The binder covers a mostly helical face of its target, a bacterial protein containing a polymerase beta nucleotidyltransferase domain. One helix offers a strip of nonpolar side chains flanked by charged ones, and beside it a second helix ends in a turn with exposed backbone. Every structure and outcome here is a prediction, with no binding measurements behind it.

Target: MLAERPLPSDIDRRIRALATAWAGDPDVAAIYLFGSRAGSRPGPRSDVDLAVVLSDRLDASGRWRKRLDLTADASHRLATDAVDLIVLEDAPAVLGHRVLARGILLSEREPQRRVQVAERIMRQYLDEAYLRRTLDAGLVERLREGGFAR

Starting binder: MHYDPARKEVIVYAPGVSVDEARRMAREQADFVRRAFGPDAEAVVVVTDPEGREIRVYDDGRVETRPPR

In silico complex, binder last:
């Protein structure tokens, strides 16, 4: 959903300042901007879509809590509630793959951790894509062959 | 698949896929691999010929054959 009112006119500066601030946080391994603002022509009401890779010291519960804290901090720093924050470790593989393929890496504190998560996302994405293609091909073959149990 | 950080290769095993298809697959992944893993990273698709030899197909079109284990 689009923001109820235009984001601050200095939103790009605020995003860069946020990335700098979060680069000092030992829990944050990497920060991406994705969605419409990572594209060529974001609108003035477009949400700010952020993705993070978190330190492997955090378990699932810790990542959930950190996501809440970072979302609140982002709303404050960006002067808007039109913020969507995802944790790449916990996102669906299709979304994680899209962030990696089309997002902008704003900051990277732990390059090895980021690459480790990217590897897992790509593996999950390819496994899901292969399964989907296999199922679709089997369905098309049964329909085309009429095989028979039509 | 896995990423080899020493060689900077993203390796996808695709047994039963032809060398021509493997070449297409590797080229399709090249931009993603460089964006996600670094500008020096390469996509490599590994297939097997009928005699069991591994064939490595790189995103720039290089092909390397290894003897069967």
């Amino acid at each position: 959903m689009l923001a109820e009112r235009p984001l601050p006119s200095d939103i790009d500066r605020r995003i860069r300042a946020l990335a700098t601030a979060w680069a000092g946080d030992p829990d944050v391994a990497a920060i991406y901007l994705f969605g419409s603002r990572a594209g060529s022509r974001p609108g003035p009401r477009s949400d700010v879509d952020l993705a993070v890779v978190l330190s492997d010291r955090l378990d699932a519960s810790g990542r959930w809590r950190k996501r809440l804290d970072l979302t609140a901090d982002a709303s404050h720093r960006l002067a808007t509630d039109a913020v969507d924050l995802i944790v790449l470790e916990d996102a669906p593989a299709v979304l994680g793959h899209r962030v990696l393929a089309r997002g902008i890496l704003l900051s990277e504190r732990e390059p090895q951790r980021r690459v480790q998560v990217a590897e897992r996302i790509m593996r999950q994405y390819l496994d899901e894509a292969y399964l989907r293609r296999t199922l679709d091909a089997g369905l098309v073959e049964r329909l085309r062959e009429g095989g028979f149990a039509r | 698949m896995h990423y080899d950080p020493a060689r900077k290769e993203v390796i996808v095993y695709a047994p039963g896929v032809s060398v021509d298809e493997a070449r297409r697959m590797a080229r399709e992944q090249a931009d993603f691999v460089r964006r996600a893993f670094g500008p020096d990273a390469e996509a490599v698709v590994v297939v097997t010929d009928p005699e069991g030899r591994e064939i490595r197909v790189y995103d720039d079109g290089r092909v390397e054959t290894r003897p069967p284990r």

The binder's N-terminus and first two strands lie along the target helix running from Arg114 past Leu126. The binder's first helix bridges that helix and the target's Leu100 to Gly103 turn. Residues numbered 69 or lower are the binder's unless marked otherwise. Each round mutates the parent, the best design so far.

The first round combines V10Y, V33K and R35D. Val10, in the second strand, and Val33, in the helix, both touch the target's Met122, while Arg35 hydrogen-bonds to the backbone of Ala101 and Gly103. Predicted affinity falls steeply, and the variant has no reliable placement. Aspartate cannot donate arginine's hydrogen bonds, and tyrosine or lysine may fit poorly beside Met122, so any of the three could be responsible.

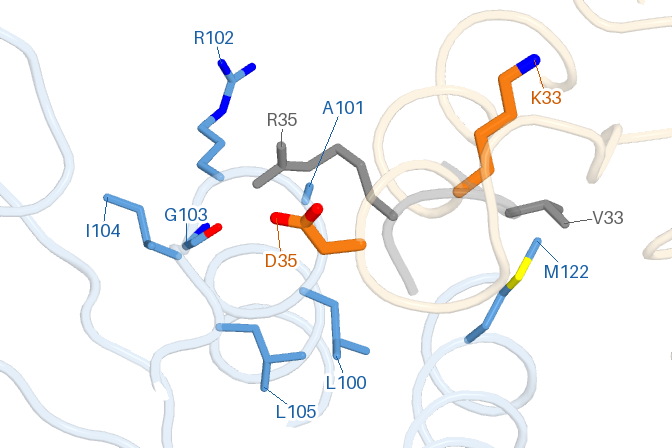
R35D and V33K near the target's Ala101, Gly103 and Met122, with old side chains gray, new ones orange and target residues blue. Here and below, any dashes link polar atoms that lie close in one sampled model; only those that persist from model to model count as bonds in the text.

Y3S, R35F and A36I come next. Tyr3, in the first strand, rests on the target's Val115 and bonds through backbone to Glu119; Ala36 makes a backbone hydrogen bond with Arg114, and Arg35 holds the turn. The design ranks far lower, its binding mode uncertain. Plausibly serine leaves Val115 uncovered, phenylalanine forfeits the bonds to the turn, and beta-branched isoleucine fits the helix badly.

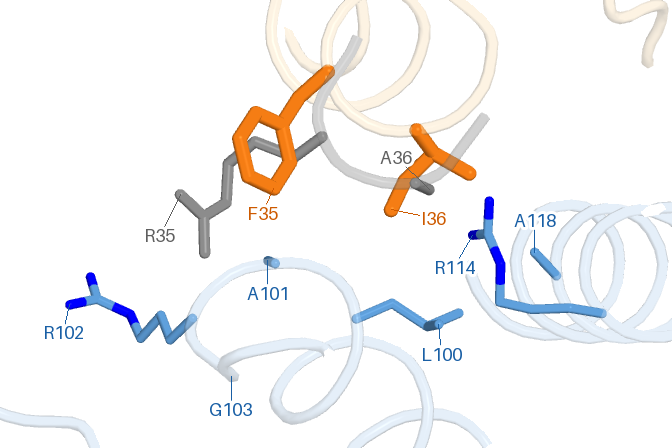
R35F and A36I beside the target's Leu100 to Gly103 and Arg114.

Round three pairs M1I with V12Y. Met1 stretches across the target's Glu119, Met122, Arg123 and Leu126, and Val12, in the second strand, also meets Leu126. Predicted binding is weaker, and no dependable arrangement emerges. A shorter, branched residue at the terminus and a much bulkier one in the strand could each disturb the packing around Leu126.

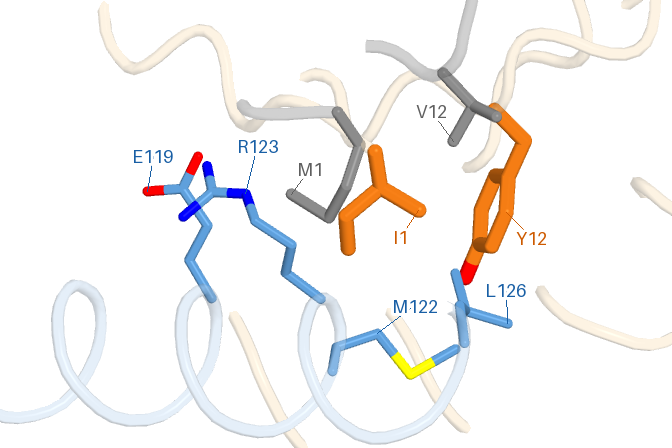
M1I and V12Y with the target's Met122, Arg123 and Leu126.

Round four makes P15E and Q29H. Pro15 sits in a loop with no lasting target contact, and Gln29, in the helix, lies against the target's Met122. The modelled interface improves greatly, and this variant becomes the parent. Glu15 stays clear of the target and His29 still meets Met122, so the contacts do not explain the gain. A flat imidazole may suit methionine better than a flexible amide, though the loop mutation could also contribute.

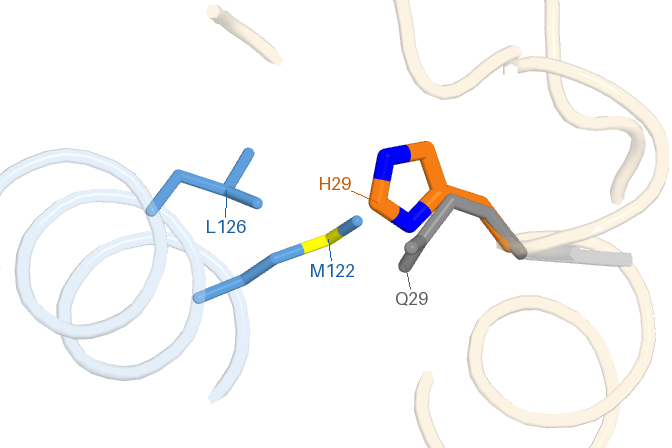
Q29H beside the target's Met122 and Leu126.

R35Y and F37Q follow. Arg35 bonds to the target's turn and leans on Ala101 and Arg102, while Phe37, at the end of the binder helix, covers Val115, Ala118, Glu119 and Met122. The pair is predicted to destabilize the complex severely, leaving the binder's position unresolved. Tyrosine probably cannot reproduce arginine's several hydrogen bonds, and glutamine is a poor cover for a largely nonpolar patch.

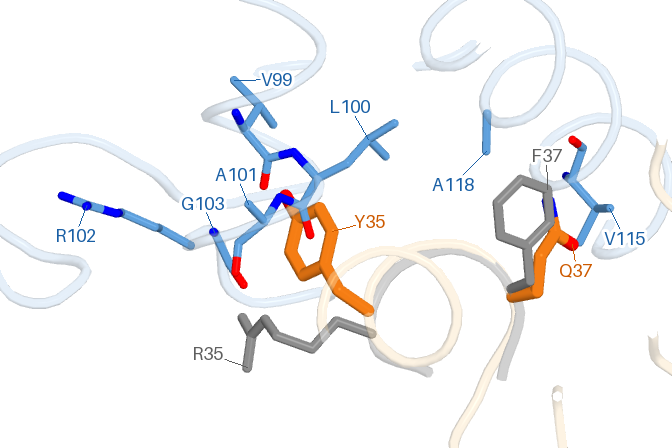
R35Y and F37Q laid onto the parent's pose, near the target's Ala101, Gly103, Val115 and Ala118.

Round six tries M1I with Y3F. In this parent Met1 touches the target's Met122, Arg123 and Leu126, and Tyr3 lies over Val115 and Glu119. Predicted affinity drops sharply. Ile1 loses Leu126 and the backbone hydrogen bond with Arg123; Phe3 keeps Val115 and its backbone bond but no longer packs against Glu119. The terminus seems to have loosened, although this round cannot separate the two mutations.

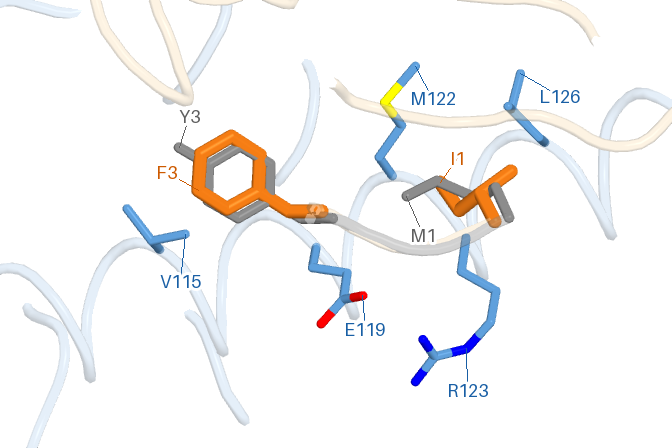
M1I and Y3F along the target's Val115, Glu119, Met122, Arg123 and Leu126.

In round seven, M1L and H29N alter two residues that touch the target's Met122, the first also reaching Arg123 and Leu126. The variant ranks lower. Asn29 still meets Met122, but Leu1, like isoleucine, gives up Leu126 and the Arg123 backbone bond. This suggests that methionine's long, unbranched chain matters, though losing the histidine ring may also cost something.

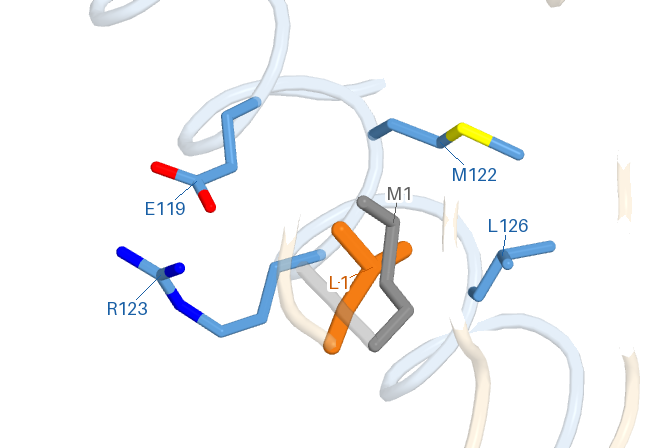
M1L beside the target's Met122, Arg123 and Leu126.

H2F and A36I make up round eight. His2, in the first strand, only grazes the target's Glu119 and Arg123, whereas Ala36 sits against Leu100 and keeps its backbone bond with Arg114. The modelled interface deteriorates badly, with no trustworthy docking. Isoleucine has now appeared at position 36 in two large losses, which hints at crowding, but a phenylalanine beside charged residues may be unhelpful too.

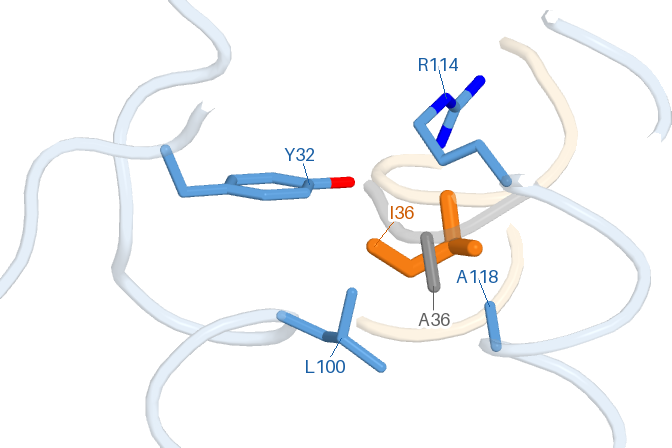
A36I among the target's Tyr32, Leu100, Arg114 and Ala118.

Round nine changes both helix phenylalanines, with F32Y and F37D. Phe32 nestles among the target's His97, Leu100, Ala101 and Met122, and Phe37 covers the strip from Val115 to Met122. Predicted binding is far weaker, and the model cannot place the binder with confidence. Aspartate would bring a negative charge onto nonpolar surface near Glu119, while the new hydroxyl at position 32 may be buried without a partner.

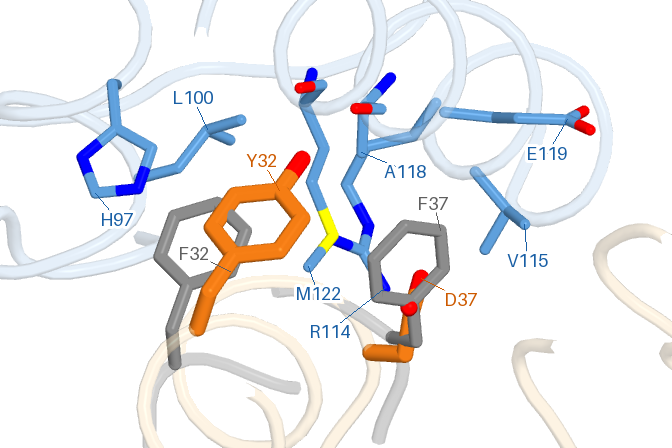
F32Y and F37D laid onto the parent's pose, with the target's His97, Leu100, Val115, Glu119 and Met122.

H29Y and F37Y, in round ten, replace the ring resting on the target's Met122 and the ring spanning Val115 to Met122. This design ranks far below the parent and has no settled binding mode. Both positions remain aromatic, so aromatic character alone appears insufficient; one or both sites may lack room for tyrosine.

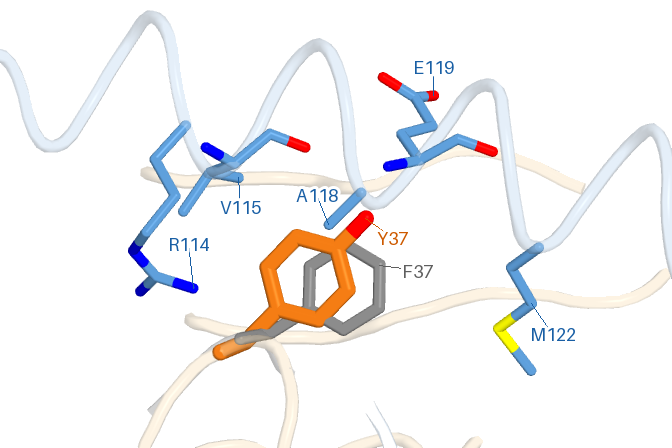
F37Y laid onto the parent's pose, over the target's Val115, Ala118, Glu119 and Met122.

Round eleven introduces K8R and A36N. Lys8, in the second strand, has no persistent target contact, and Ala36 lies between the target's Leu100 and Arg114. Predicted affinity rises, and both mutations pass into the new parent. Asn36 keeps alanine's contacts and adds a hydrogen bond to the Leu100 backbone. Arg35 now bonds to that backbone too, while Phe37 loses touch with Met122. Since Arg8 stays away from the target, the richer bonding at the turn is the likelier explanation.

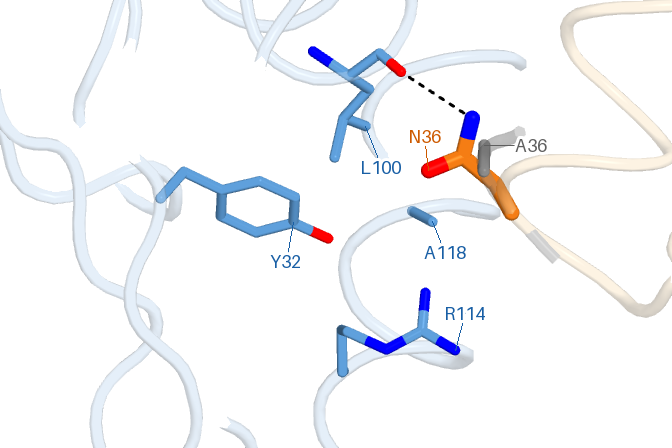
A36N beside the target's Tyr32, Leu100, Arg114 and Ala118.

V17I and P67R then change two loop residues, neither in steady contact with the target. The ranking is essentially unchanged, and the parent stays. The new side chains make no lasting contact either, which probably explains the indifference.

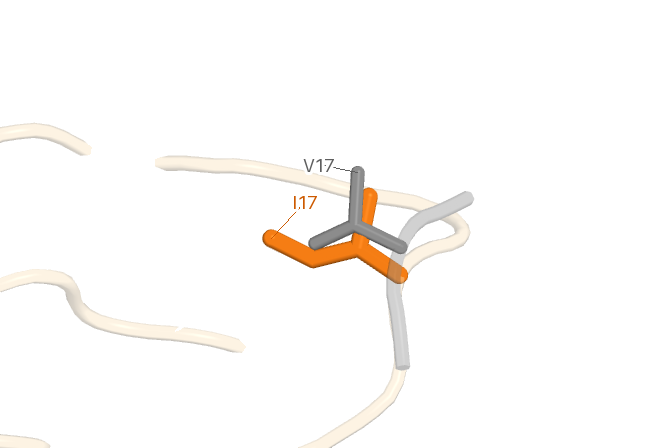
V17I, with no target residue close enough to draw.

Round thirteen brings V33G, R35N and N36I. Val33 only brushes the target's Met122, but Arg35 and Asn36 together bond to the backbone of Leu100, Ala101 and Gly103. The trio is predicted to destabilize the complex greatly, and its geometry becomes uncertain. Asparagine is likely too short to replace arginine, isoleucine has no side-chain donor, and glycine tends to weaken a helix.

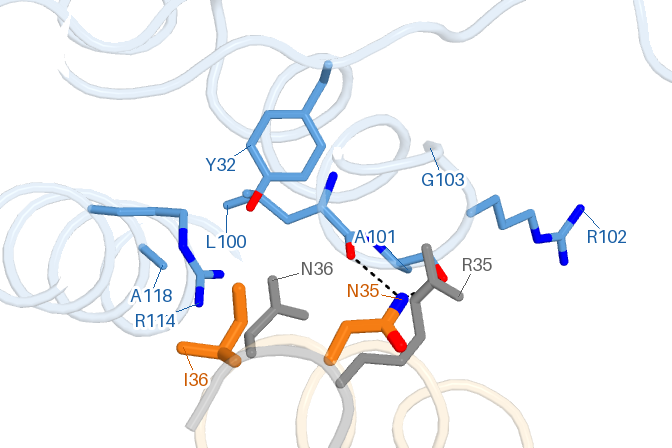
R35N and N36I by the target's Leu100 to Gly103 and Arg114.

H29L and F32Y follow in round fourteen. Both old residues touch the target's Met122, and Phe32 also reaches His97, Leu100 and Ala101. Predicted affinity falls a long way, with no convincing placement. This second loss involving F32Y fits a site that dislikes a hydroxyl, but the leucine could equally be responsible.

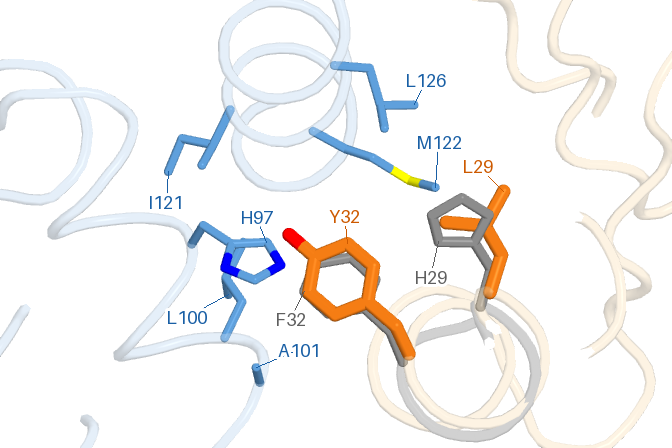
F32Y and H29L around the target's His97, Leu100, Ala101 and Met122.

Round fifteen combines H2R, Y3F and M25Q. His2 skims the target's Glu119, Tyr3 lies on Val115 and Glu119, and Met25, in the helix, has no regular target contact. Predicted binding is stronger, so all three are carried forward. Phe3 retains every tyrosine contact, Arg2 lightly touches Glu119 and Arg123, and Gln25 stays off the target. Arginine may complement Glu119's charge, but the contacts show no clear cause. The hydroxyl at position 3 appears dispensable, which points toward M1I as the main problem in round six.

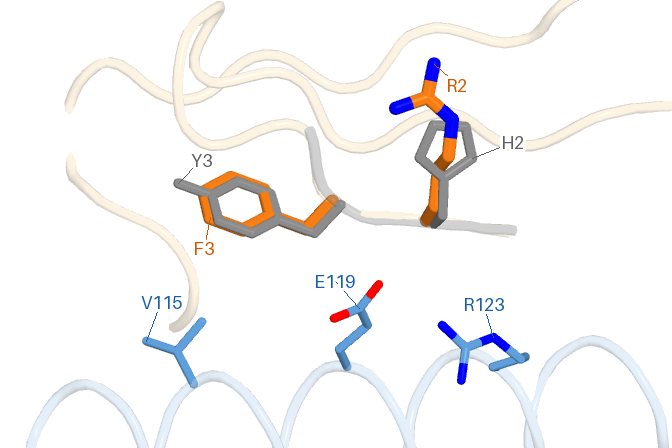
Y3F and H2R with the target's Val115, Glu119 and Arg123.

V19I and H29S are next, both in the helix. Val19 makes no sustained target contact, and His29 rests on the target's Met122. The modelled interface deteriorates markedly. Ile19 remains uninvolved, while Ser29 only grazes Met122 and Leu126. The binder's Val17 and Glu21 pick up Tyr130, and Glu21 forms a salt bridge with Arg133, but Met1 loses Leu126 and its Arg123 backbone bond, and Phe3 loses its packing against Glu119. The binder seems to shift when the ring is removed, and the new contacts do not compensate.

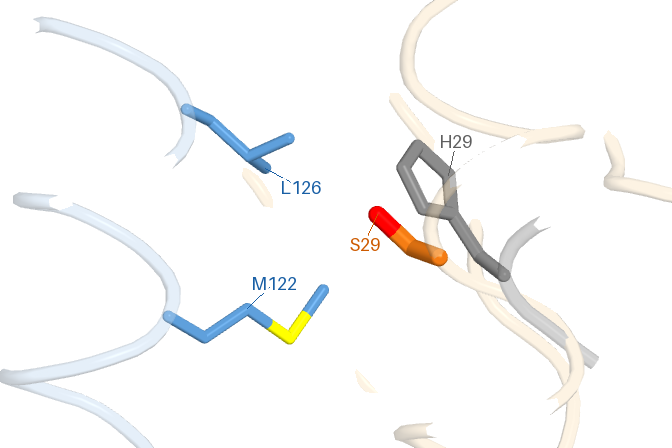
H29S beside the target's Met122 and Leu126.

Round seventeen pairs H29L, at the Met122 contact, with P67R, in a loop away from the target. The variant ranks much lower. Leu29 leaves Met122 and touches the target's Phe148 instead, while Arg67 makes no stable contact. P67R was part of a neutral round earlier, so leucine is the probable cause. Position 29 seems to need histidine's shape or polarity more than simple hydrophobicity.

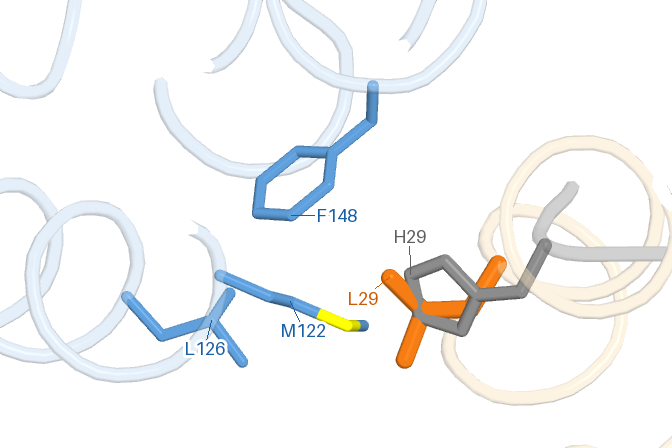
H29L with the target's Met122, Leu126 and Phe148.

In round eighteen come F3M and N36W. Phe3 covers the target's Val115 and Glu119, and Asn36 bonds with Leu100 and Arg114. Predicted binding weakens drastically, and no credible arrangement is found. Tryptophan is probably too large for a site that accepts alanine and asparagine, and methionine may cover Val115 less well than a ring.

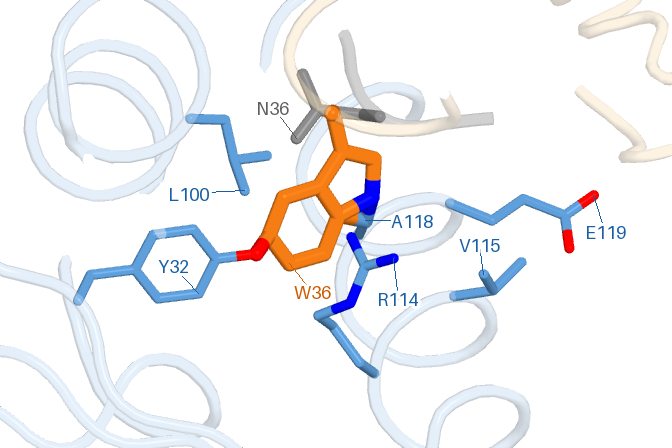
N36W among the target's Tyr32, Leu100, Arg114 and Ala118.

R2T and N36V change a residue that lightly touches the target's Glu119 and Arg123 and one that hydrogen-bonds to the Leu100 backbone. Predicted affinity falls heavily. Thr2 only skims Glu119. Val36 keeps the Leu100 packing and the backbone bond with Arg114, but loses the hydrogen bond to Leu100. That loss and valine's branching, shared with isoleucine, are likely contributors, though removing the charge at position 2 may matter as well.

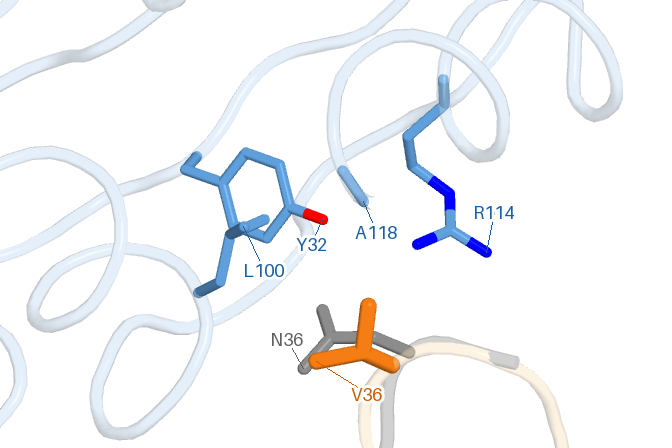
N36V beside the target's Tyr32, Leu100, Arg114 and Ala118.

The best design is the one from round fifteen, carrying H2R, Y3F, K8R, P15E, M25Q, Q29H and A36N. It ranks far higher than the starting binder, and its interface is modelled with confidence.

Final binder: MRFDPARREVIVYAEGVSVDEARRQAREHADFVRRNFGPDAEAVVVVTDPEGREIRVYDDGRVETRPPR

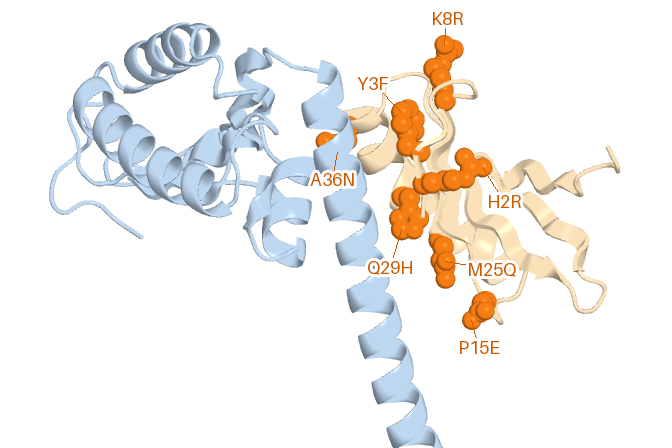
The final complex, with the target pale blue, the binder pale orange and side chains that differ from the start as orange spheres.

The predictions favor a binder that surrounds the target's Met122 with close-fitting side chains: Met1, Val10, His29 and Phe32, with Val12 on neighboring Leu126. Position 1 does best with unbranched methionine, which reaches Leu126 and keeps the backbone bond with Arg123, and position 29 with histidine's compact polar ring. Around the target's Val115, they favor an aromatic residue at position 3 and phenylalanine at 37. The target's Leu100 to Gly103 turn calls for hydrogen-bond donors, a long arginine at 35 and a small asparagine at 36.

The predictions disfavor branched residues at position 1, beta-branched or bulky ones at 36, leucine or serine at 29, hydroxyls or other polar groups at 32 and 37, and any tested replacement of Arg35. Because mutations always came in groups, these preferences are inferences from recurring patterns. Loop positions 17 and 67 appear to leave room for change.